Side-chain chemistry at a minibinder interface with RNA 2',3'-cyclic phosphodiesterase

A surface that mixes nonpolar side chains with charges of both signs poses a difficult problem: a binder must cover the former without stripping water from the latter and leaving them unpaired. The site considered here, on the RNA 2',3'-cyclic phosphodiesterase of Alicyclobacillus, is such a surface, with leucine and alanine on helices beside a loop bearing arginine, asparagine and aspartate. All structures and binding outcomes described here are computed, not measured.

The target sequence is: MPRLFFGLELPADWKSSLHQVQTSLQARHVHASAWSNPELLHITVLFLGVVEDADQDAIVEAGEQVARLVTPIRLTTGSLGQFSRNKVFWLGLSRNDSDWDKLQALHQAVKGAVLERLPLDLDEKHYRPHITLARKLSTQVDVERLPTPAPLSAVIPDLCLFESTRIDGQLQYPVRARFALSATE

The starting minibinder is: MKERREILKELLELLIKMYKEAKKRAKKTKKGSDDHEAIQDIATILLVLIFMVRNMLEREAKQ

The predicted pose of the binder on its target:
């Protein structure tokens, strides 16, 4: 029974820049015991959790339906932040310089398409898109004192279905399916 | 009297027009302001409605 989530792949040229952001934060004494592998950086759209093998086709159908409704999404990175309860340190998106409405609508559409097909227990919290840089923060961070990283911008062409798994003890996110965001106007 | 499919197409056209107007107004509003964020929220709502109507029309085409 795989663990699955819908998400957005980041452009290949963002990986080195985001790794430099992680290194700079470590040098500024942001202490965490689980820094994200730069190759695994992504933006989650909808976490599904552990999914039964019999339900996977319905999840793929939901992704296909939604991708036909949405055009590619412009994203620009924004400010650093944290989720204090979860001890997660993240890089946010610029609400002003991203297709924020599309990203929020994408989340709602995927959630609706999944729930139309499957009675999954999905998160009801407000969607806060972000790139997780580190987990297991040792202490709360004063993000106001950290420099804002240089913005990265791209148009994201695909919605992806990722599996969260361990291969040879290493966390990996193989892409189960890739859906071109193919709406016209 | 109009058929259901024709009414849905007219609704879609209206929603797209409203969405484009919201995006146009957002460009004229100070970024980061409460007004800009409210307009972005309205644009999100309109886009969700657009997706819903597009899905209804797609289902009509398939039976």
């Amino acid at each position: 029974m795989p663990r699955l989530f819908f998400g957005l792949e980041l452009p290949a040229d963002w990986k080195s820049s985001l790794h430099q952001v992680q290194t700079s934060l470590q040098a500024r004494h942001v202490h965490a015991s689980a820094w994200s592998n730069p190759e695994l950086l992504h933006i989650t759209v909808l976490f599904l959790g552990v999914v039964e093998d019999a339900d996977q086709d319905a999840i793929v159908e939901a992704g296909e339906q939604v991708a036909r409704l949405v055009t590619p999404i412009r994203l620009t990175t924004g400010s650093l932040g944290q989720f204090s309860r979860n001890k997660v340190f993240w890089l946010g998106l610029s609400r002003n310089d991203s297709d924020w409405d599309k990203l929020q609508a994408l989340h709602q559409a995927v959630k609706g398409a999944v729930l139309e097909r499957l009675p999954l227990d999905l998160d009801e919290k407000h969607y806060r898109p972000h790139i997780t840089l580190a987990r297991k923060l040792s202490t709360q961070v004063d993000v106001e004192r950290l420099p804002t990283p240089a913005p990265l911008s791209a148009v994201i062409p695909d919605l992806c279905l990722f599996e969260s798994t361990r291969i040879d003890g290493q966390l990996q996110y193989p892409v189960r399916a890739r859906f071109a965001l193919s709406a016209t106007e | 009297m109009k058929e259901r499919r024709e009414i849905l197409k007219e609704l879609l056209e209206l929603l797209i027009k409203m969405y484009k107007e919201a995006k146009k107004r957002a460009k004229k509003t100070k970024k980061g302001s409460d007004d800009h964020e409210a307009i972005q929220d309205i644009a999100t709502i309109l886009l969700v409605l657009i997706f819903m109507v597009r899905n209804m029309l797609e289902r009509e085409a398939k039976q």

The binder has 63 residues, and every residue named with a higher number belongs to the target. Its second helix supplies most of the starting interface, assisted by the first helix and the connecting loop. Each variant is made from, and compared with, the best design so far, called the current lead.

1. R54Y replaces an arginine on the binder's second helix that hydrogen-bonds to the backbone of target Leu69 and Thr184. For binding to the target, the swap is predicted to be strongly detrimental. No reliable bound arrangement emerges, and Arg54 stays. Tyrosine probably cannot reproduce the way a flexible arginine donates hydrogen bonds to separate backbone carbonyls.

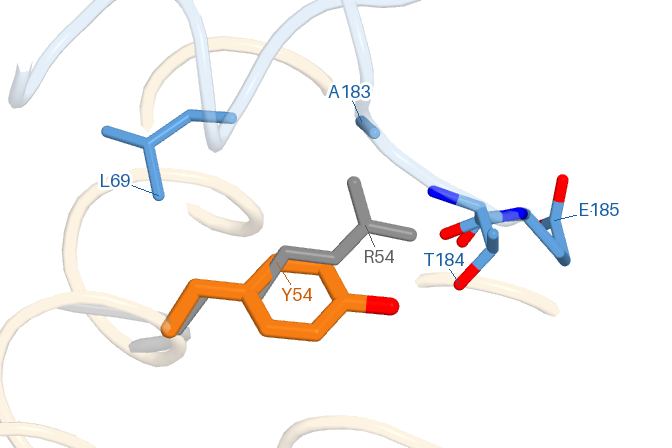
R54Y is overlaid on the earlier pose near target Leu69, Ala183, Thr184 and Glu185, with the old side chain gray, the new one orange and target residues blue. These views use one predicted model apiece and draw its polar contacts as dashes; only those that persist from model to model count as bonds in the text.

2. T44I alters a second-helix threonine that rests against target Asp101, Gln104 and Ala105. When it is introduced into the current lead, predicted binding is weakened. The binder's placement becomes uncertain, and the swap is dropped. A larger, wholly nonpolar side chain may fit poorly against this partly polar stretch of helix.

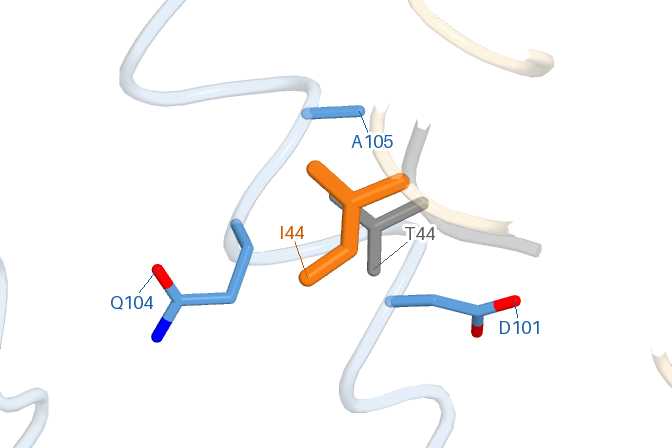
T44I is shown with target Asp101, Gln104 and Ala105.

3. The binder's Gln40, on the second helix, lies against target Arg95 and hydrogen-bonds to its side chain and backbone. Consider Q40N, which is predicted to worsen binding. It yields no dependable complex and is set aside. Asparagine keeps the amide but is a methylene shorter, which suggests that reach matters here.

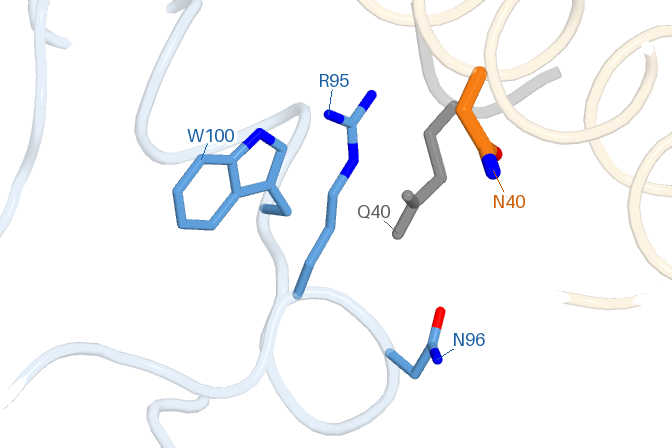
Q40N is shown with target Arg95, Asn96 and Trp100.

4. Y19K+Q40W+N55P changes first-helix Tyr19, hydrogen-bonded to target Asp101, along with Gln40, bonded to Arg95, and second-helix Asn55, which touches Gln65. In this variant, the modelled bond with the target is far weaker than in the current lead, which is retained. New contacts cannot be assigned. Proline may disrupt the helix and tryptophan may crowd the target loop, but their effects are not separated.

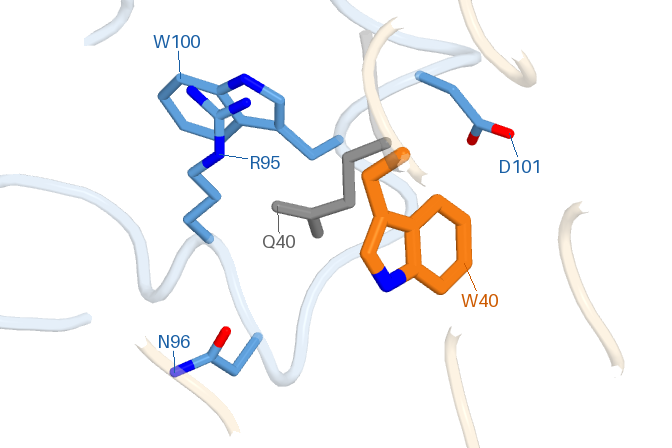
Q40W is overlaid on the earlier pose beside target Arg95, Asn96, Trp100 and Asp101.

5. In K20E+H36N+E58I, the outgoing first-helix Lys20 grazes target Glu185, while on the second helix His36 hydrogen-bonds to Asn96 and Glu58 forms a salt bridge with Arg68. Against the target, this form is predicted to perform far worse than the current lead. It has no trustworthy docked structure and is discarded. Reversing a charge near Glu185 or shortening residue 36 could contribute, though no single swap can be blamed.

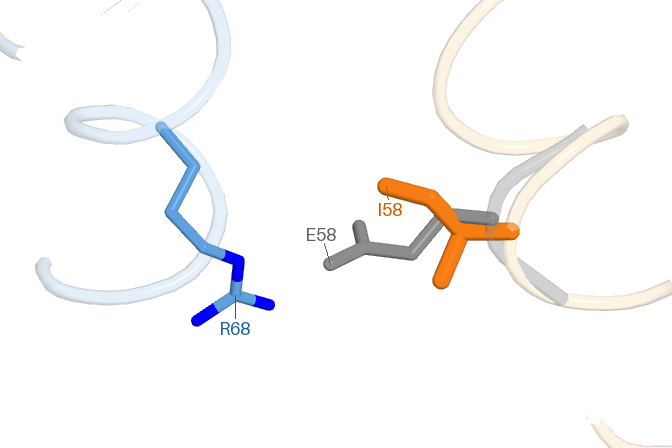
E58I is overlaid on the earlier pose beside target Arg68.

6. K23R+K31N+L47I affects first-helix Lys23, paired with target Asp101; loop residue Lys31, which touches Asn96 and pairs with Asp97; and second-helix Leu47, set against Asp101, Lys102 and Ala105. For binding, the combination is computed to be highly detrimental. The binder finds no convincing position, and the lead is unchanged. Possible causes include the loss of the Lys31 charge and the branching of isoleucine close to the helical backbone.

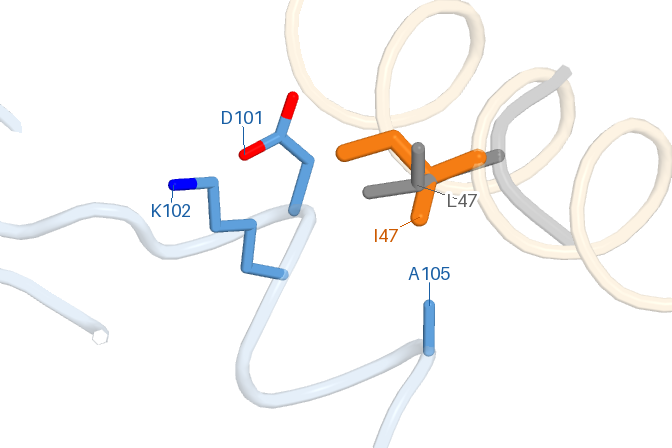
L47I is overlaid on the earlier pose with target Asp101, Lys102 and Ala105.

7. H36Q exchanges the binder histidine that hydrogen-bonds to target Asn96. When it enters the current lead, predicted binding is improved, and the swap is carried forward. Gln36 keeps the bond to Asn96, while Lys23 settles against Asp101 and Gln40 loses its bond to the Arg95 backbone. The flexible amide may offer better geometry, although these small shifts do not clearly explain the gain.

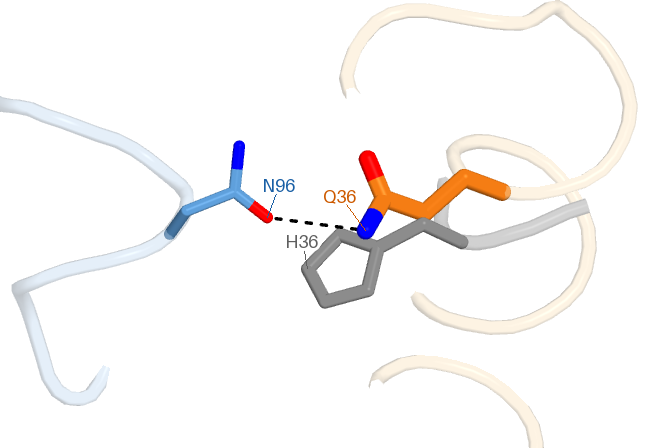
H36Q is shown with target Asn96.

8. The binder's first-helix Lys27 has no persistent target contact, while Gln40 still hydrogen-bonds to target Arg95. Consider K27R+Q40R, which is expected to worsen binding greatly. No bound structure is well supported, and the pair is not adopted. With Lys31 already facing the same target loop, further positive charge near Arg95 may be hard to accommodate in this lead.

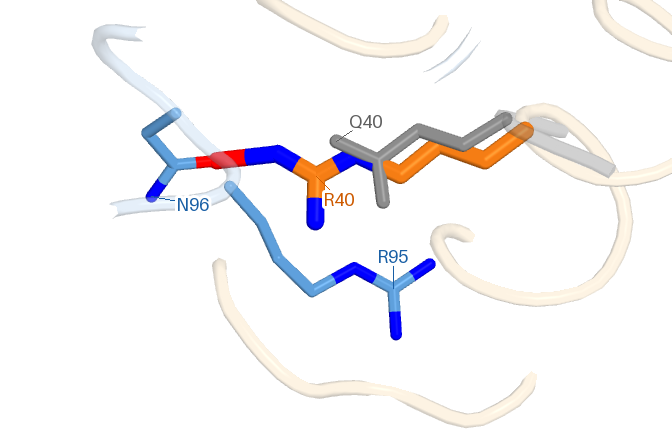
Q40R is shown with target Arg95 and Asn96.

9. K27R+K31E+K62E changes the unengaged Lys27, the loop Lys31 lying against target Asn96, and second-helix Lys62, close to the similarly charged Arg68. In this variant, the predicted bond with the target is stronger than in the current lead, and all three swaps are kept. Glu31 hydrogen-bonds to Ser94, Asn96 and the backbone of Arg95 and Asn96. Arg27 brushes Asn96, and Glu62 has no lasting partner. The new hydrogen bonds and relief of repulsion at Arg68 plausibly outweigh some lost packing on Arg95 and Asp101.

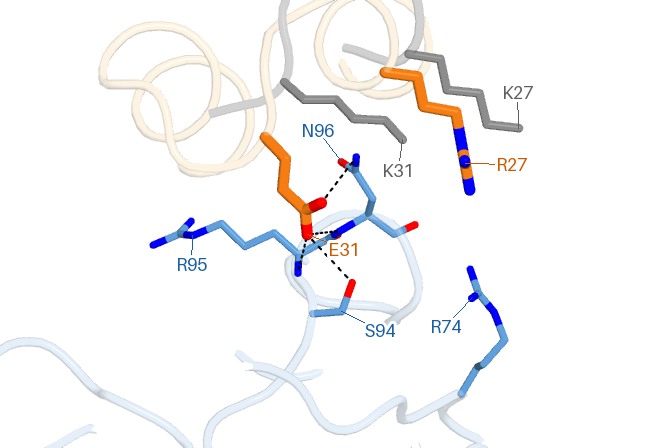
K31E and K27R are shown with target Arg74, Ser94, Arg95 and Asn96.

10. Q40E+F51V+E58W alters the second helix, where Gln40 contacts target Arg95 and Trp100, Phe51 covers Leu69, Val70, Ala105 and Ala109, and Glu58 pairs with Arg68. This form is predicted to perform much worse against the target than the current lead. Its contacts are unresolved, and it is dropped. Valine is probably too small to span the nonpolar patch, though the other swaps may share responsibility.

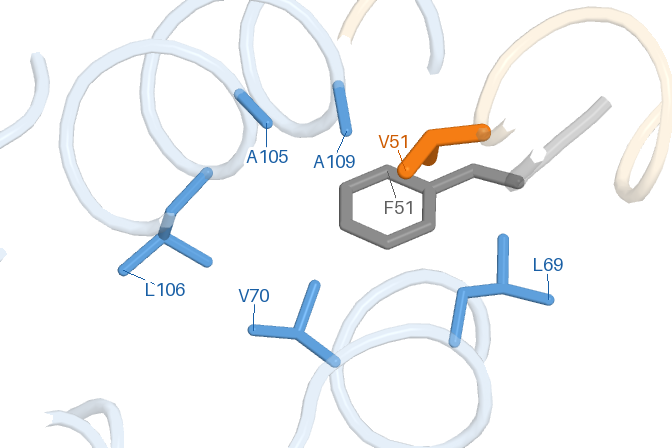
F51V is shown with target Leu69, Val70, Ala105, Leu106 and Ala109.

11. V48L+E58I replaces second-helix Val48, which touches target Ala105, and Glu58, the salt-bridge partner of Arg68. For binding to the target, the pair is predicted to be beneficial, and it joins the lead. Leu48 reaches Ala105, Gln108 and Ala109, and Ile58 lies against Arg68. Meanwhile Glu62 takes over the salt bridge to Arg68, and Arg27 pairs with Asp97. Broader nonpolar contact with charge pairing preserved is a likely explanation. E58I also occurs in variant 5, so that loss probably reflects its companions or its background.

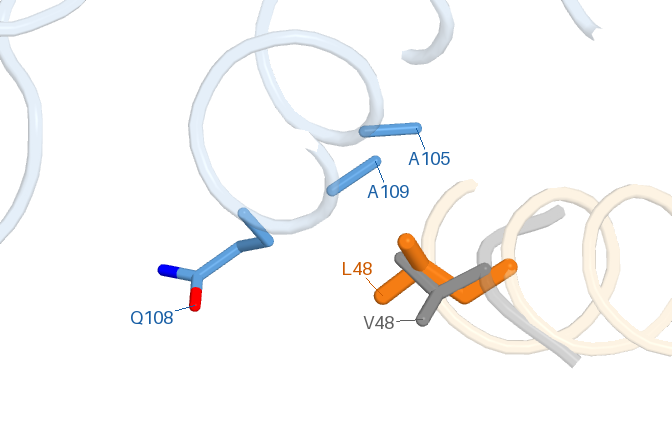
V48L is shown with target Ala105, Gln108 and Ala109.

12. K23D+E31Y changes the binder lysine paired with target Asp101 and the glutamate bonded to the loop from Ser94 to Asn96. When these swaps are introduced, modelled binding is weakened, so the current lead stands. Asp23 puts negative charge beside Asp101. Tyr31 leans on Arg95 and Asn96 but hydrogen-bonds only to the Arg95 backbone, and Arg27 loses its bridge to Asp97. Repulsion and a thinner polar network may both contribute.

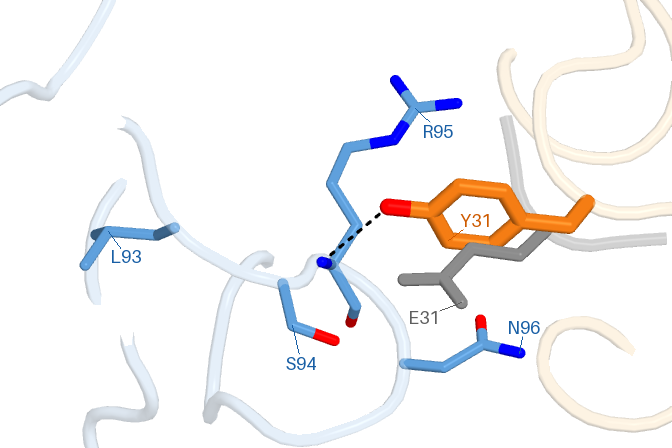
E31Y is shown with target Leu93, Ser94, Arg95 and Asn96.

13. The binder's Gln40 hydrogen-bonds to target Arg95 and touches Trp100, while Leu47 rests on Lys102 and Ala105. Consider Q40R+L47N, which is predicted to improve binding and becomes the current lead. Arg40, though near the positive Arg95, hydrogen-bonds to Asn96 and forms a salt bridge with Asp101, which loses its bonds to Tyr19 and Lys23. Binder Glu37 pairs with Arg95, and Asn47 keeps the leucine's contacts. The contrast with variant 8 suggests that Arg40 depends on its surroundings, perhaps the replacement of Lys31 by glutamate or the accompanying Asn47.

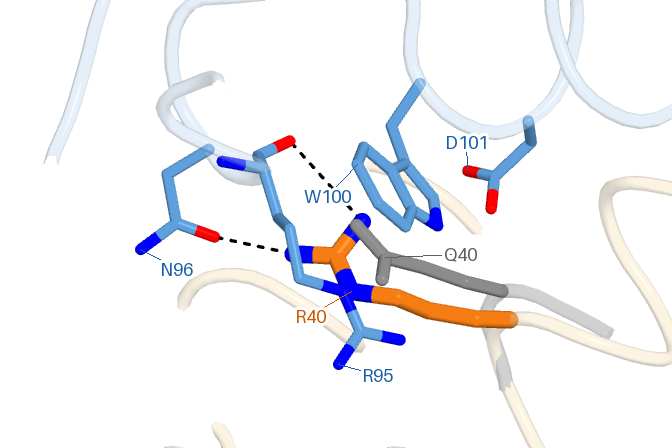
Q40R is shown with target Arg95, Asn96, Trp100 and Asp101.

14. I16Q+M52G+N55H changes first-helix Ile16, which skims target Glu185; second-helix Met52, which has no regular partner; and Asn55, now against Leu69. In this variant, the computed bond with the target is about as strong as in the current lead, which is retained. His55 touches Gln65 as well as Leu69, Gln16 and Gly52 remain peripheral, and Lys23 loses a salt bridge it had formed with Asp99. Small gains and losses may cancel.

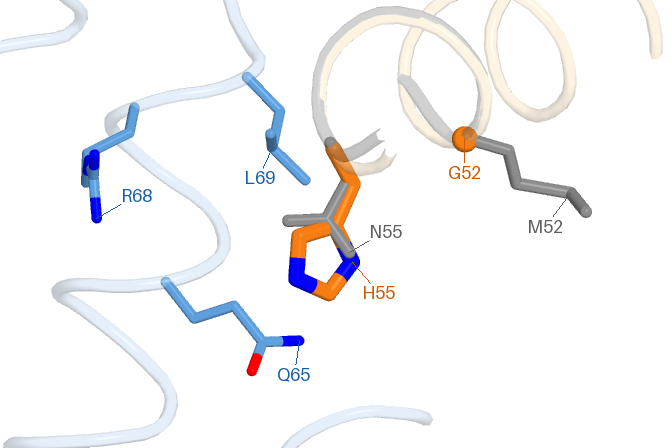
N55H and M52G are shown with target Gln65, Arg68 and Leu69.

15. R54I+E62Q removes Arg54, which bonds to the backbone of target Leu69 and lies against Leu69 and Ala183, together with Glu62, paired with Arg68. Against the target, this form is predicted to perform far worse than the current lead. It gives no credible complex and is discarded. Isoleucine's side chain cannot hydrogen-bond and glutamine cannot form a salt bridge. Given variant 1, losing Arg54 is probably a major cause.

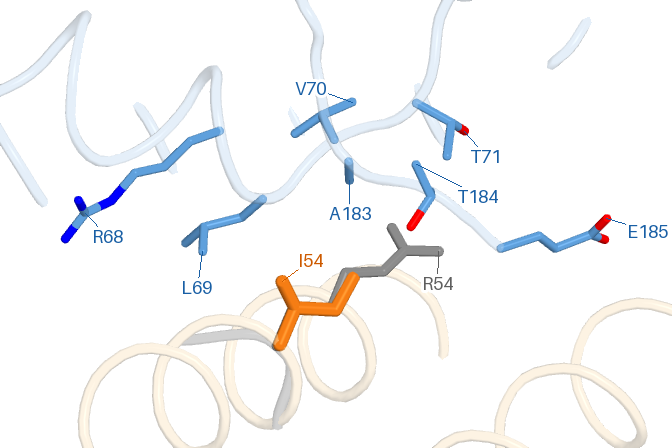
R54I is overlaid on the earlier pose near target residues including Leu69, Val70, Ala183 and Thr184.

16. I16Q+N55H changes binder Ile16, at the edge of target Glu185, and Asn55, against Leu69, while leaving Met52 intact. For binding, the pair is predicted to be essentially neutral, and the lead is kept. Gln16 only grazes Glu185, and His55 again adds contact with Gln65. Both positions appear to tolerate these swaps, and an added contact need not bring a predicted gain.

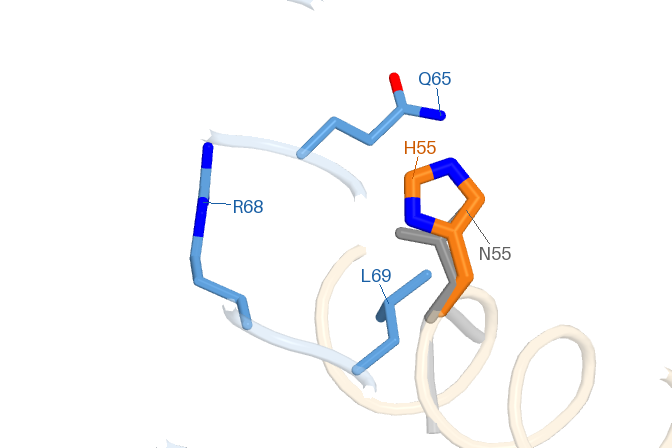
N55H is shown with target Gln65, Arg68 and Leu69.

The best design overall is variant 13, which carries K27R+K31E+H36Q+Q40R+L47N+V48L+E58I+K62E. It is predicted to bind far better than the starting design, and its interface is modelled with confidence.

Its sequence is: MKERREILKELLELLIKMYKEAKKRARKTKEGSDDQEAIRDIATILNLLIFMVRNMLIREAEQ

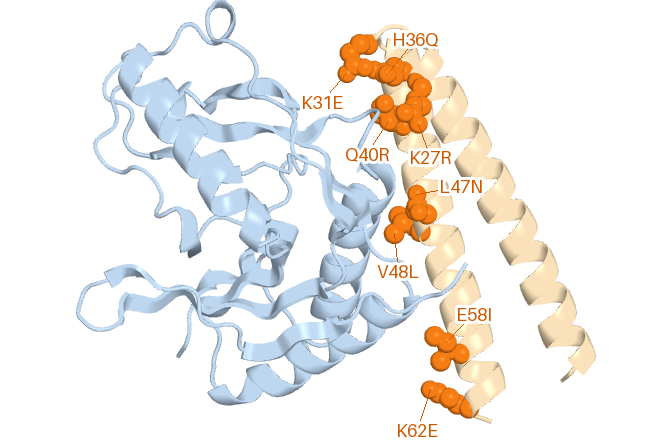
The whole final complex is shown with the target pale blue, the binder pale orange and the side chains that differ from the start as orange spheres.

The predictions favor a helix with a nonpolar centre and charge-matched ends. At the centre, binder Phe51 and Leu48 supply the bulk to cover target Leu69, Val70, Ala105 and Ala109, bordered by the smaller, polar Thr44 and Asn47. At one end, Arg54 donates a hydrogen bond to the Leu69 backbone, while nonpolar Ile58 and acidic Glu62 share Arg68. At the other, basic Lys23, Arg27 and Arg40 meet Asp99, Asp97 and Asp101 respectively, and acidic Glu37 answers Arg95. Gln36 and Glu31 arrive in favorable variants, although neither is among the final design's steady contacts.

The predictions disfavor replacing Arg54, placing isoleucine at binder position 44 and shortening residue 40 to asparagine. Less directly, because the evidence comes from combined swaps, they argue against a small residue at 51, proline in the binding helix and an acid beside target Asp101. They favor arginine at 40 only in suitable company, so the charges facing the Arg95 loop are best chosen together.